The binder covers a largely helical patch on a DZF domain-containing protein from an unclassified Rotaria. Leucine, isoleucine and phenylalanine side chains share this surface with serine, threonine and several charged residues. All structures and binding effects described here are computed predictions, not measurements.

Target sequence: MNFFLCLGHSNWFTRCMFNHNNNLIVLRLLRHLQYIQTPLSYLNLWCLVLLVHKCQFQPINSITTLFRAVFTCLSCGILLPNKVGPGIIDPCEKDLADAADYLTNEQRSNITIYAQNIVRLIAFEQFDKIFSRDPQFSIRH

Starting sequence of the 63-residue minibinder: MERSEKVEKLVKAAREIGKRLGWSEEELAELAQRIAEEVVDKHPDEDDPYFVVYVHLLLAANR

This is the structural model for those sequences.
Amino acid sequence: MNFFLCLGHSNWFTRCMFNHNNNLIVLRLLRHLQYIQTPLSYLNLWCLVLLVHKCQFQPINSITTLFRAVFTCLSCGILLPNKVGPGIIDPCEKDLADAADYLTNEQRSNITIYAQNIVRLIAFEQFDKIFSRDPQFSIRH
Amino acid sequence: MERSEKVEKLVKAAREIGKRLGWSEEELAELAQRIAEEVVDKHPDEDDPYFVVYVHLLLAANR
Repeated sequence: MNFFLCLGHSNWFTRCMFNHNNNLIVLRLLRHLQYIQTPLSYLNLWCLVLLVHKCQFQPINSITTLFRAVFTCLSCGILLPNKVGPGIIDPCEKDLADAADYLTNEQRSNITIYAQNIVRLIAFEQFDKIFSRDPQFSIRH
Repeated sequence: MERSEKVEKLVKAAREIGKRLGWSEEELAELAQRIAEEVVDKHPDEDDPYFVVYVHLLLAANR
């Protein structure tokens, strides 16, 4: 990683995330979902930050609305394989590159299917099923 | 709905959610009130305040 790019990403992170408490809370929730080994674990931290930033421009920027928007975005297919989805655009890169370019087609599909399930669970307020370790959602080798 | 009624409903929810998340009754005695008040006061625009209560309890356990 380029040292100057790290400094640019850190400054961008501070301006966009650190001063917005709801964004940080949602980011911590996404990290929890990675900790319990869901398909969200395929995404690196920078991809999670970019997703939250992309989704923060809602009419009502609340914790619930932002969390739902992240999974709605993924469920709509931004990561679909074979260039079907546009990916997660990194505004800090000159070429507007897909920050998730490292993902395999299978990983992209698994994240999308997972997000579709999470959107349904949010709609039915099944929060225990979202945040508990569930063999159905766990990535295994 | 009055602030006190909103807080009381969320305290009840926080105690139930907290038990499911593994918090002891003694831990919840003060924590549930603090979280309920924070949600009502700092997150008045939430369409699902029970989710926000859940989130605060979950993240507090992970510190």

The binder meets the patch mainly through its third helix, which presents Phe51, Val52, Tyr54, Val55, Leu58, Leu59 and Asn62. The preceding loop adds Glu46, Asp47 and Asp48, and Arg20 reaches over from the first helix. Each variant makes one substitution in the binder and is compared with the best design so far, initially the starting design.

With tryptophan in place of Leu59, the interface is predicted to become far weaker. The leucine rests against the target's Arg28 and Leu29, and its backbone hydrogen-bonds to that arginine. The variant cannot be placed reliably on the target, perhaps because the indole ring needs more room than this site offers. Leucine stays.

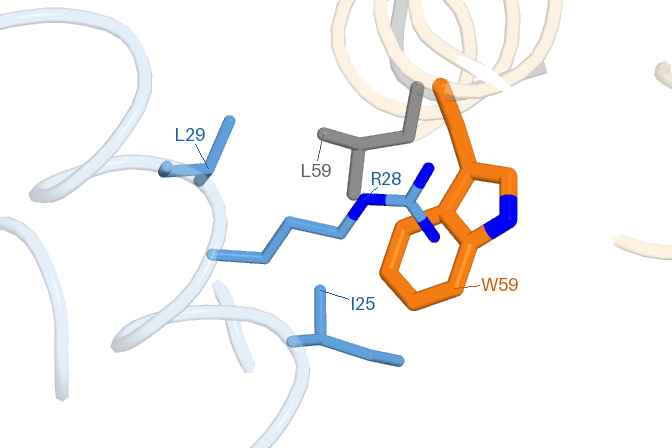
Tryptophan (orange) in place of the binder's Leu59 (gray), with the target's Ile25, Arg28 and Leu29 in blue. These views use one predicted model apiece and draw its polar contacts as dashes; some don't hold up in repeat predictions, and the text doesn't count them.

If isoleucine is put in place of Phe51, predicted binding is far poorer. The phenylalanine sits among the target's Thr64, Phe67, Phe127 and Phe131, and no dependable bound arrangement emerges without it. Isoleucine is also hydrophobic, so the reach and flat shape of the ring probably matter. The variant is dropped.

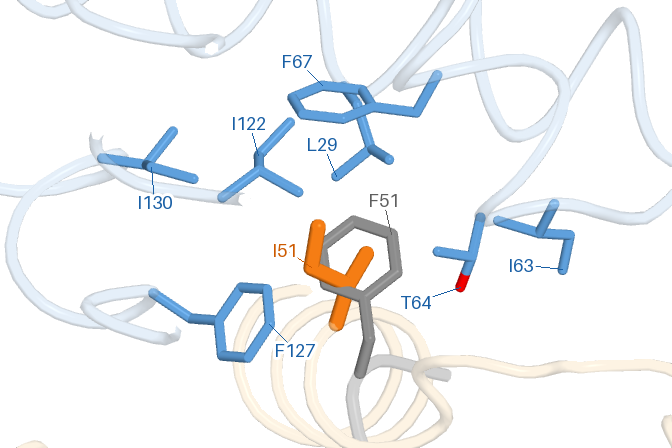
Isoleucine in place of Phe51, with target residues including Ile63, Thr64, Phe67 and Phe127.

Were the binder to take on lysine in place of Val52, the expected result would be a large loss of binding. Valine makes a nonpolar contact with the target's Ile63. The lysine's contacts are uncertain, but a long, charged side chain is plausibly a poor partner for isoleucine. Valine is kept.

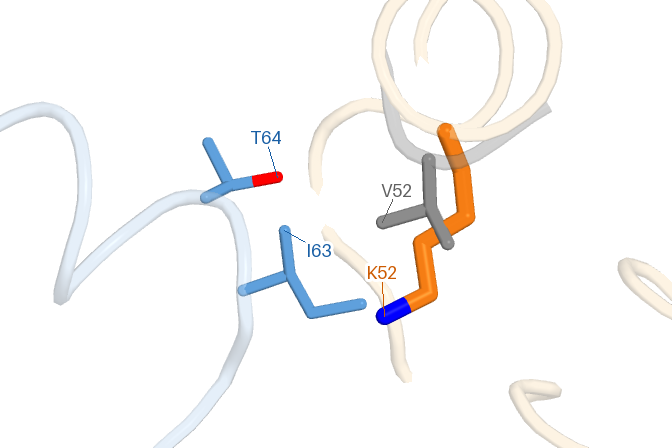
Lysine in place of Val52, beside the target's Ile63 and Thr64.

The binder bearing tryptophan in place of Glu46 is predicted to stick far worse than the best design so far. From the loop, glutamate hydrogen-bonds to the target's Ser62 and Thr64 and to the backbone of its Ile63 and Thr64. Tryptophan cannot accept hydrogen bonds as a carboxylate does, which may explain why this variant finds no convincing fit. It is set aside.

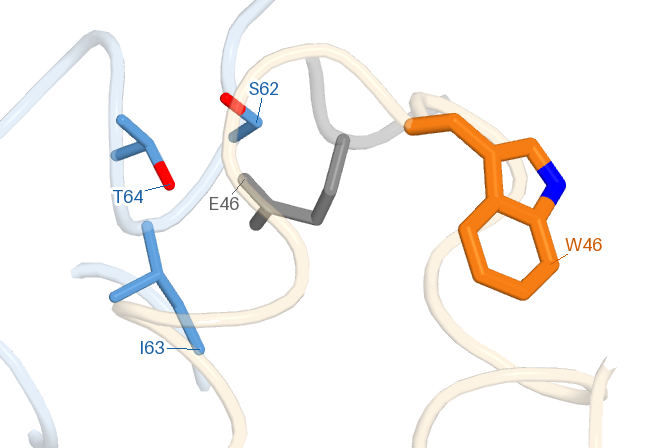
Tryptophan in place of Glu46, overlaid on the earlier design's pose, with the target's Ser62, Ile63 and Thr64.

With valine in place of Leu59, the modelled interface becomes much weaker, and the binder's position is unresolved. Valine is shorter and less at home in a helix, so it may fail to reach the target's Arg28 and Leu29 as leucine does. A smaller residue has now fared poorly here as well as a larger one, and leucine remains.

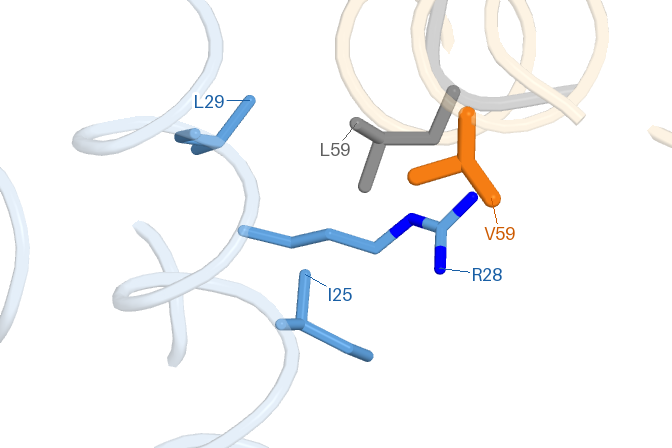
Valine in place of Leu59, near the target's Ile25, Arg28 and Leu29.

If glycine goes in place of Asn62, binding is expected to be comparable. The asparagine, at the end of the third helix, hydrogen-bonds to the target's His32, whereas glycine makes no lasting contact. That bond seems to add little, as is common for polar groups that can bond to water instead. With nothing gained, the starting design stands.

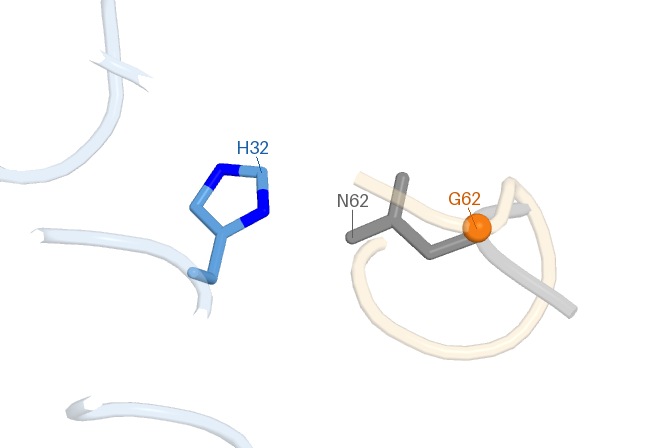
Glycine in place of Asn62, with the target's His32.

Were lysine to stand in place of Phe51, the predicted result would be a severe loss of binding. No trustworthy complex emerges. The likely cost is both the removal of a ring from the target's phenylalanine cluster and the arrival of a charge in nonpolar surroundings. Phenylalanine is retained.

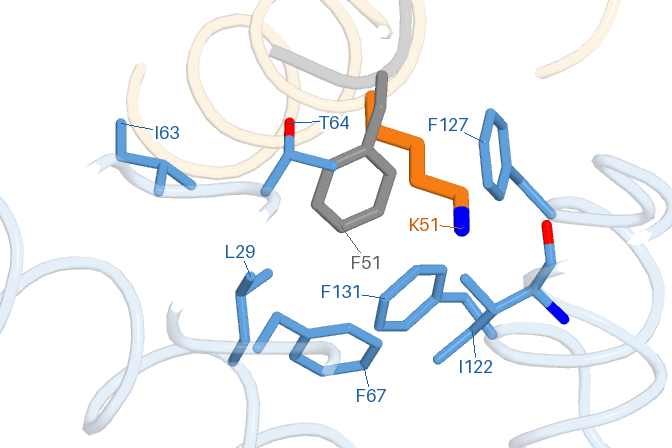
Lysine in place of Phe51, superimposed on the earlier design's pose, with target residues including Phe67, Phe127 and Phe131.

The binder with methionine in place of Leu58 is computed to hold the target far less well than the best design so far. Leucine lies against the target's His32 and Phe131, while the variant's placement is uncertain. The contacts do not explain so large an effect from so mild a change, though leucine's branched shape may matter. The substitution is discarded.

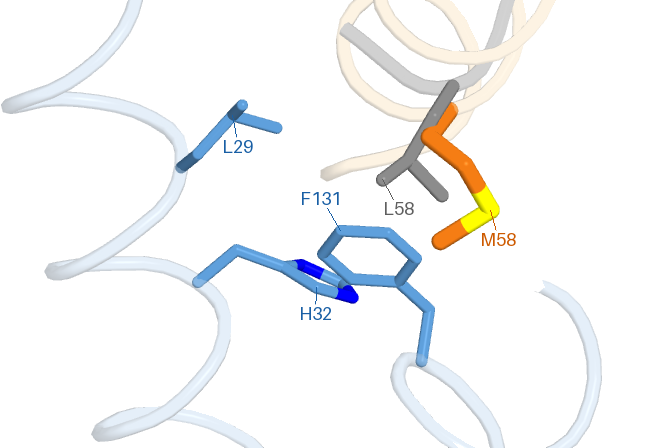
Methionine in place of Leu58, with the target's Leu29, His32 and Phe131.

With glutamate in place of Phe51, the interface is expected to weaken greatly, and again there is no clear binding arrangement. Burying a carboxylate among the target's phenylalanines would mean stripping away its water. Since both charges and an aliphatic residue all fare badly, the aromatic ring appears to be what suits this site, and it stays.

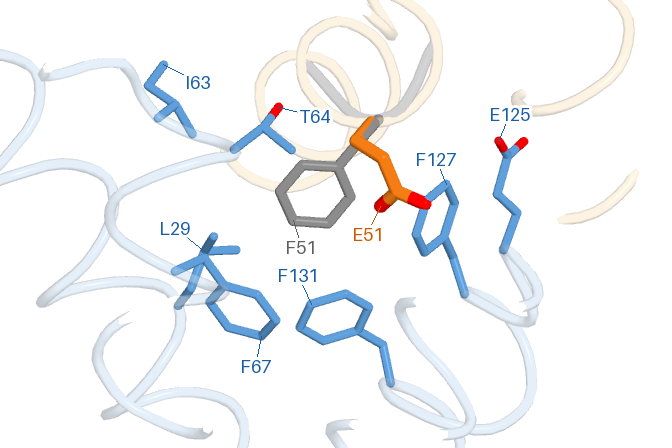
Glutamate in place of Phe51, laid over the earlier design's pose, with target residues including Phe67, Glu125, Phe127 and Phe131.

If asparagine is put in place of Asp48, predicted binding is far better. Both loop residues touch the target's Thr64 and hydrogen-bond to it through their backbone. Aspartate, however, holds a negative charge close to the target's Glu125, while the neutral amide of asparagine hydrogen-bonds to that glutamate. The gain probably comes from relieving repulsion with almost no change in shape. This variant becomes the best design so far.

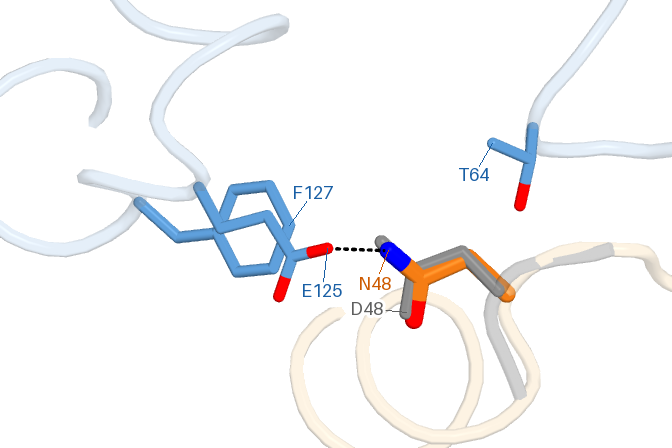
Asparagine in place of Asp48, with the target's Thr64, Glu125 and Phe127.

Were this new design to take on tyrosine in place of Glu46, a loss of binding would be expected. The tyrosine leans on the target's Ile60, and the binder's Phe51 picks up a contact with the target's Ile63, but glutamate's hydrogen bonds to the target's Ser62, Ile63 and Thr64 disappear. The new packing apparently does not repay that loss, so tyrosine is not adopted.

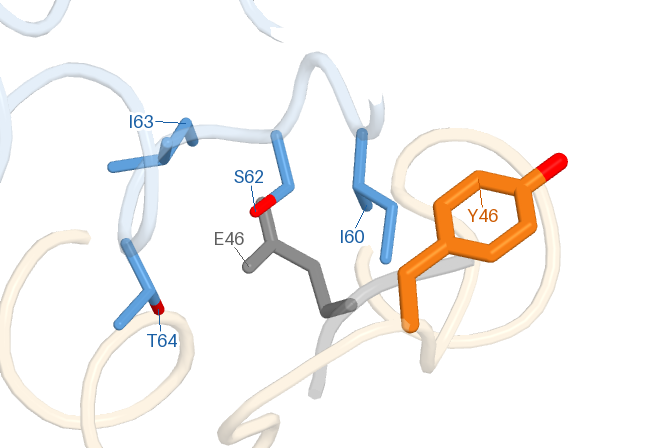
Tyrosine in place of Glu46, with the target's Ile60, Ser62, Ile63 and Thr64.

The binder carrying methionine in place of Leu59 is predicted to stick far worse than the best design so far. Methionine still touches the target's Arg28, but trades the target's Leu29 for its Ile25. Together with the tryptophan and valine results, this suggests that leucine's particular fit counts for more than hydrophobicity alone. Leu59 is kept.

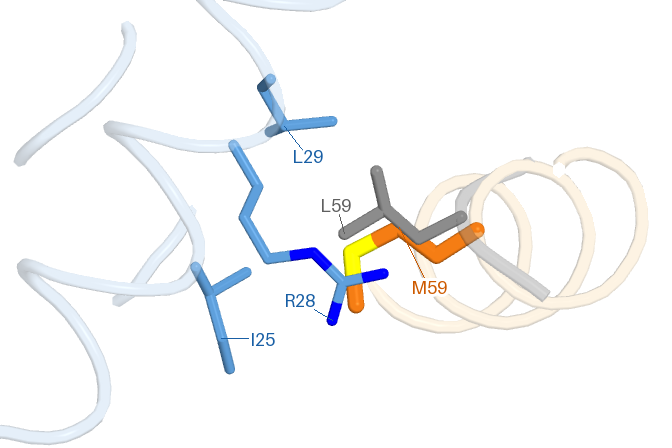
Methionine in place of Leu59, alongside the target's Ile25, Arg28 and Leu29.

With glutamine in place of Asn62, the computed interface is neither clearly stronger nor clearly weaker. Glutamine preserves the hydrogen bond to the target's His32 and also lies against that residue. Adding contact here makes about as little difference as removing it, which points to a tolerant position. The design keeps asparagine.

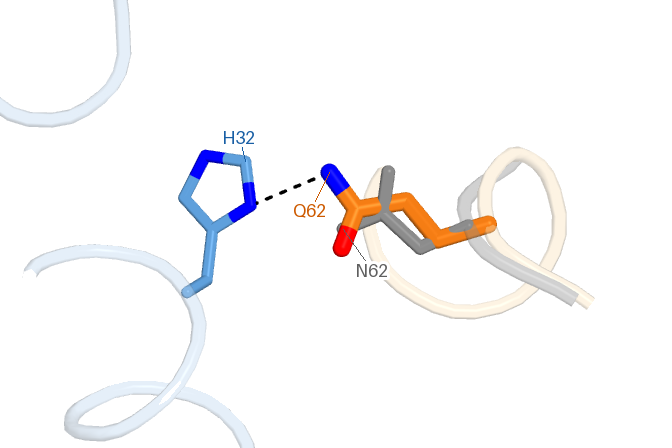
Glutamine in place of Asn62, next to the target's His32.

If glutamine is used in place of Val52, binding is predicted to be much poorer, with no reliable seat on the target. Glutamine is uncharged, so the earlier lysine result is unlikely to reflect charge alone. Both are longer and more polar than valine, and either property could spoil the contact with the target's Ile63. Valine stays.

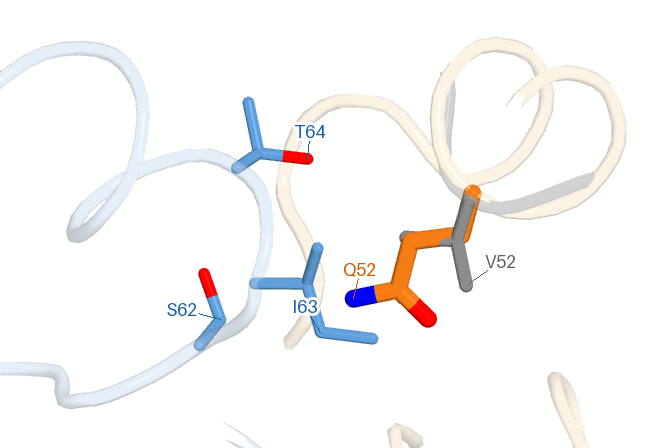
Glutamine in place of Val52, with the target's Ser62, Ile63 and Thr64.

Were the binder to take on proline in place of Asp47, the modelled result would be an improvement in binding. The aspartate's salt bridge to the target's Arg68 is lost, and proline settles against the target's Thr64. Surface salt bridges often contribute little, and proline's ring may both add packing and hold the loop in a suitable shape. Pro47 is carried forward with Asn48.

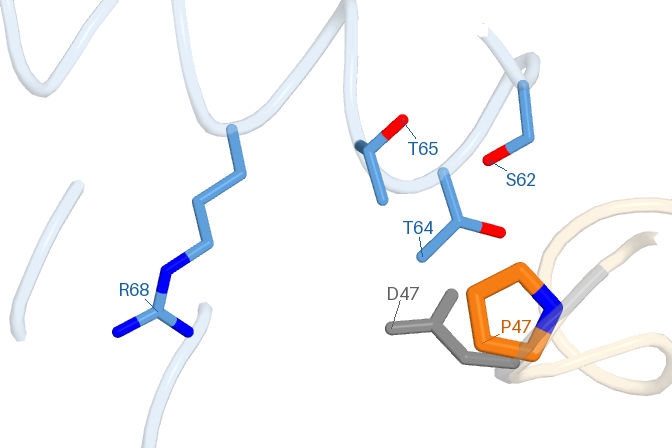
Proline in place of Asp47, with the target's Ser62, Thr64, Thr65 and Arg68.

The binder bearing leucine in place of Val55 is expected to grip the target far less well than the best design so far. Valine meets the target's Leu29 from the middle of the third helix's binding face. How the variant would sit is unclear, but even one extra carbon could crowd a closely fitted site. The change is not kept.

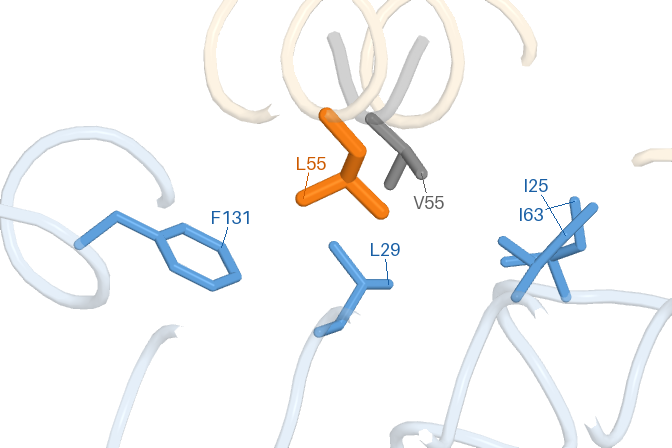
Leucine in place of Val55, with the target's Ile25, Leu29, Ile63 and Phe131.

With serine in place of Tyr54, the predicted interface becomes far weaker. Tyrosine lies along the target's Phe127, Asp128 and Phe131 and hydrogen-bonds to that aspartate. The variant yields no credible complex. Serine retains a hydroxyl, but lacks the ring that presumably both covers this surface and carries the hydroxyl to its partner. Tyrosine remains.

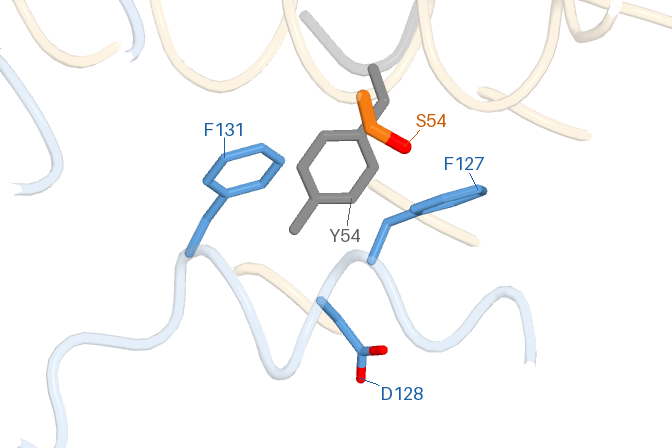
Serine in place of Tyr54, with the target's Phe127, Asp128 and Phe131.

If aspartate is put in place of Glu46, binding is predicted to be better. The shorter acid keeps the hydrogen bonds to the target's Thr64 and to the backbone of its Ile63 and Thr64. It still touches the target's Ser62, though without a hydrogen bond, and its packing shifts from the target's Ile63 to Thr64. The binder's Pro47 also gains contact with the target's Thr65. Unlike tryptophan and tyrosine, aspartate preserves the carboxylate, and it may draw the loop closer. The substitution is kept.

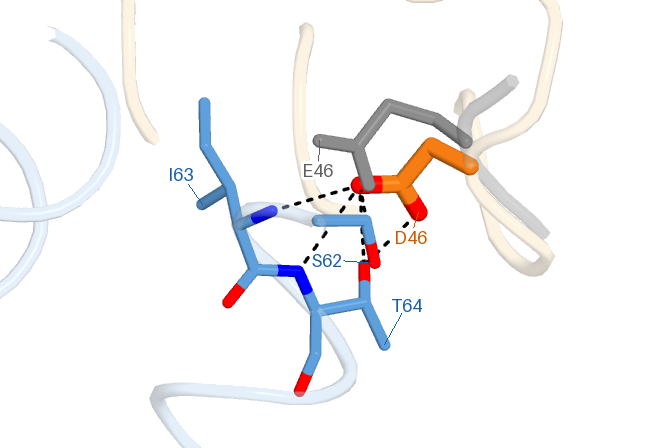
Aspartate in place of Glu46, with the target's Ser62, Ile63 and Thr64.

The best design overall combines Asp46, Pro47 and Asn48, all in the binder's loop. It is predicted to bind far better than the starting design, and its interface is modelled with confidence.

Final sequence: MERSEKVEKLVKAAREIGKRLGWSEEELAELAQRIAEEVVDKHPDDPNPYFVVYVHLLLAANR

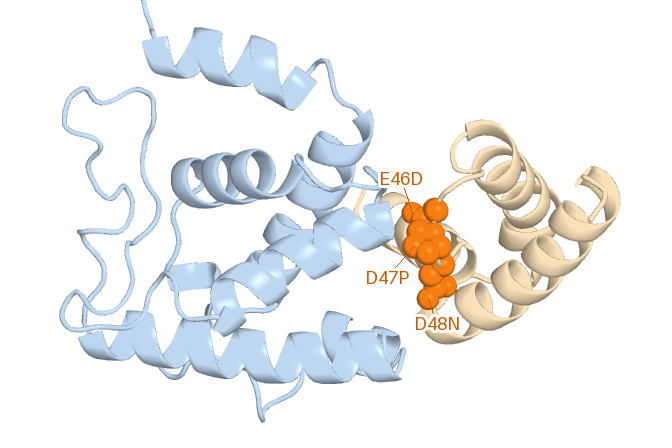
The final complex, with the target in pale blue, the binder in pale orange and the substituted side chains Asp46, Pro47 and Asn48 as orange spheres.

For this target, the predictions favor a closely fitted, mostly nonpolar face on the binder's third helix. They call for phenylalanine at position 51, against the target's Phe67, Phe127 and Phe131, and tyrosine at 54, where it combines ring packing with a hydrogen bond to the target's Asp128. Small valines suit positions 52 and 55, facing the target's Ile63 and Leu29 respectively, and leucines suit 58 and 59. Charged or polar residues at 51 and 52 are best avoided, and even conservative hydrophobic replacements at 55, 58 and 59 carry large predicted costs. Position 62 is more forgiving. In the final model the binder's Arg20 forms a salt bridge with the target's Asp128, and the binder's His43 touches the target's Ile63, but no variant tests either contact.

In the binder's loop, the predictions favor compact side chains gathered around the target's Thr64. Position 46 does best with a short carboxylate that accepts hydrogen bonds from the target's backbone, and poorly with a bulky aromatic ring. Proline is preferred at 47, even at the price of a salt bridge. At 48, a neutral amide is favored over an acid. Its hydrogen bond to the target's Glu125 does not persist in the final model, so the safer lesson is to keep negative charge away from that glutamate.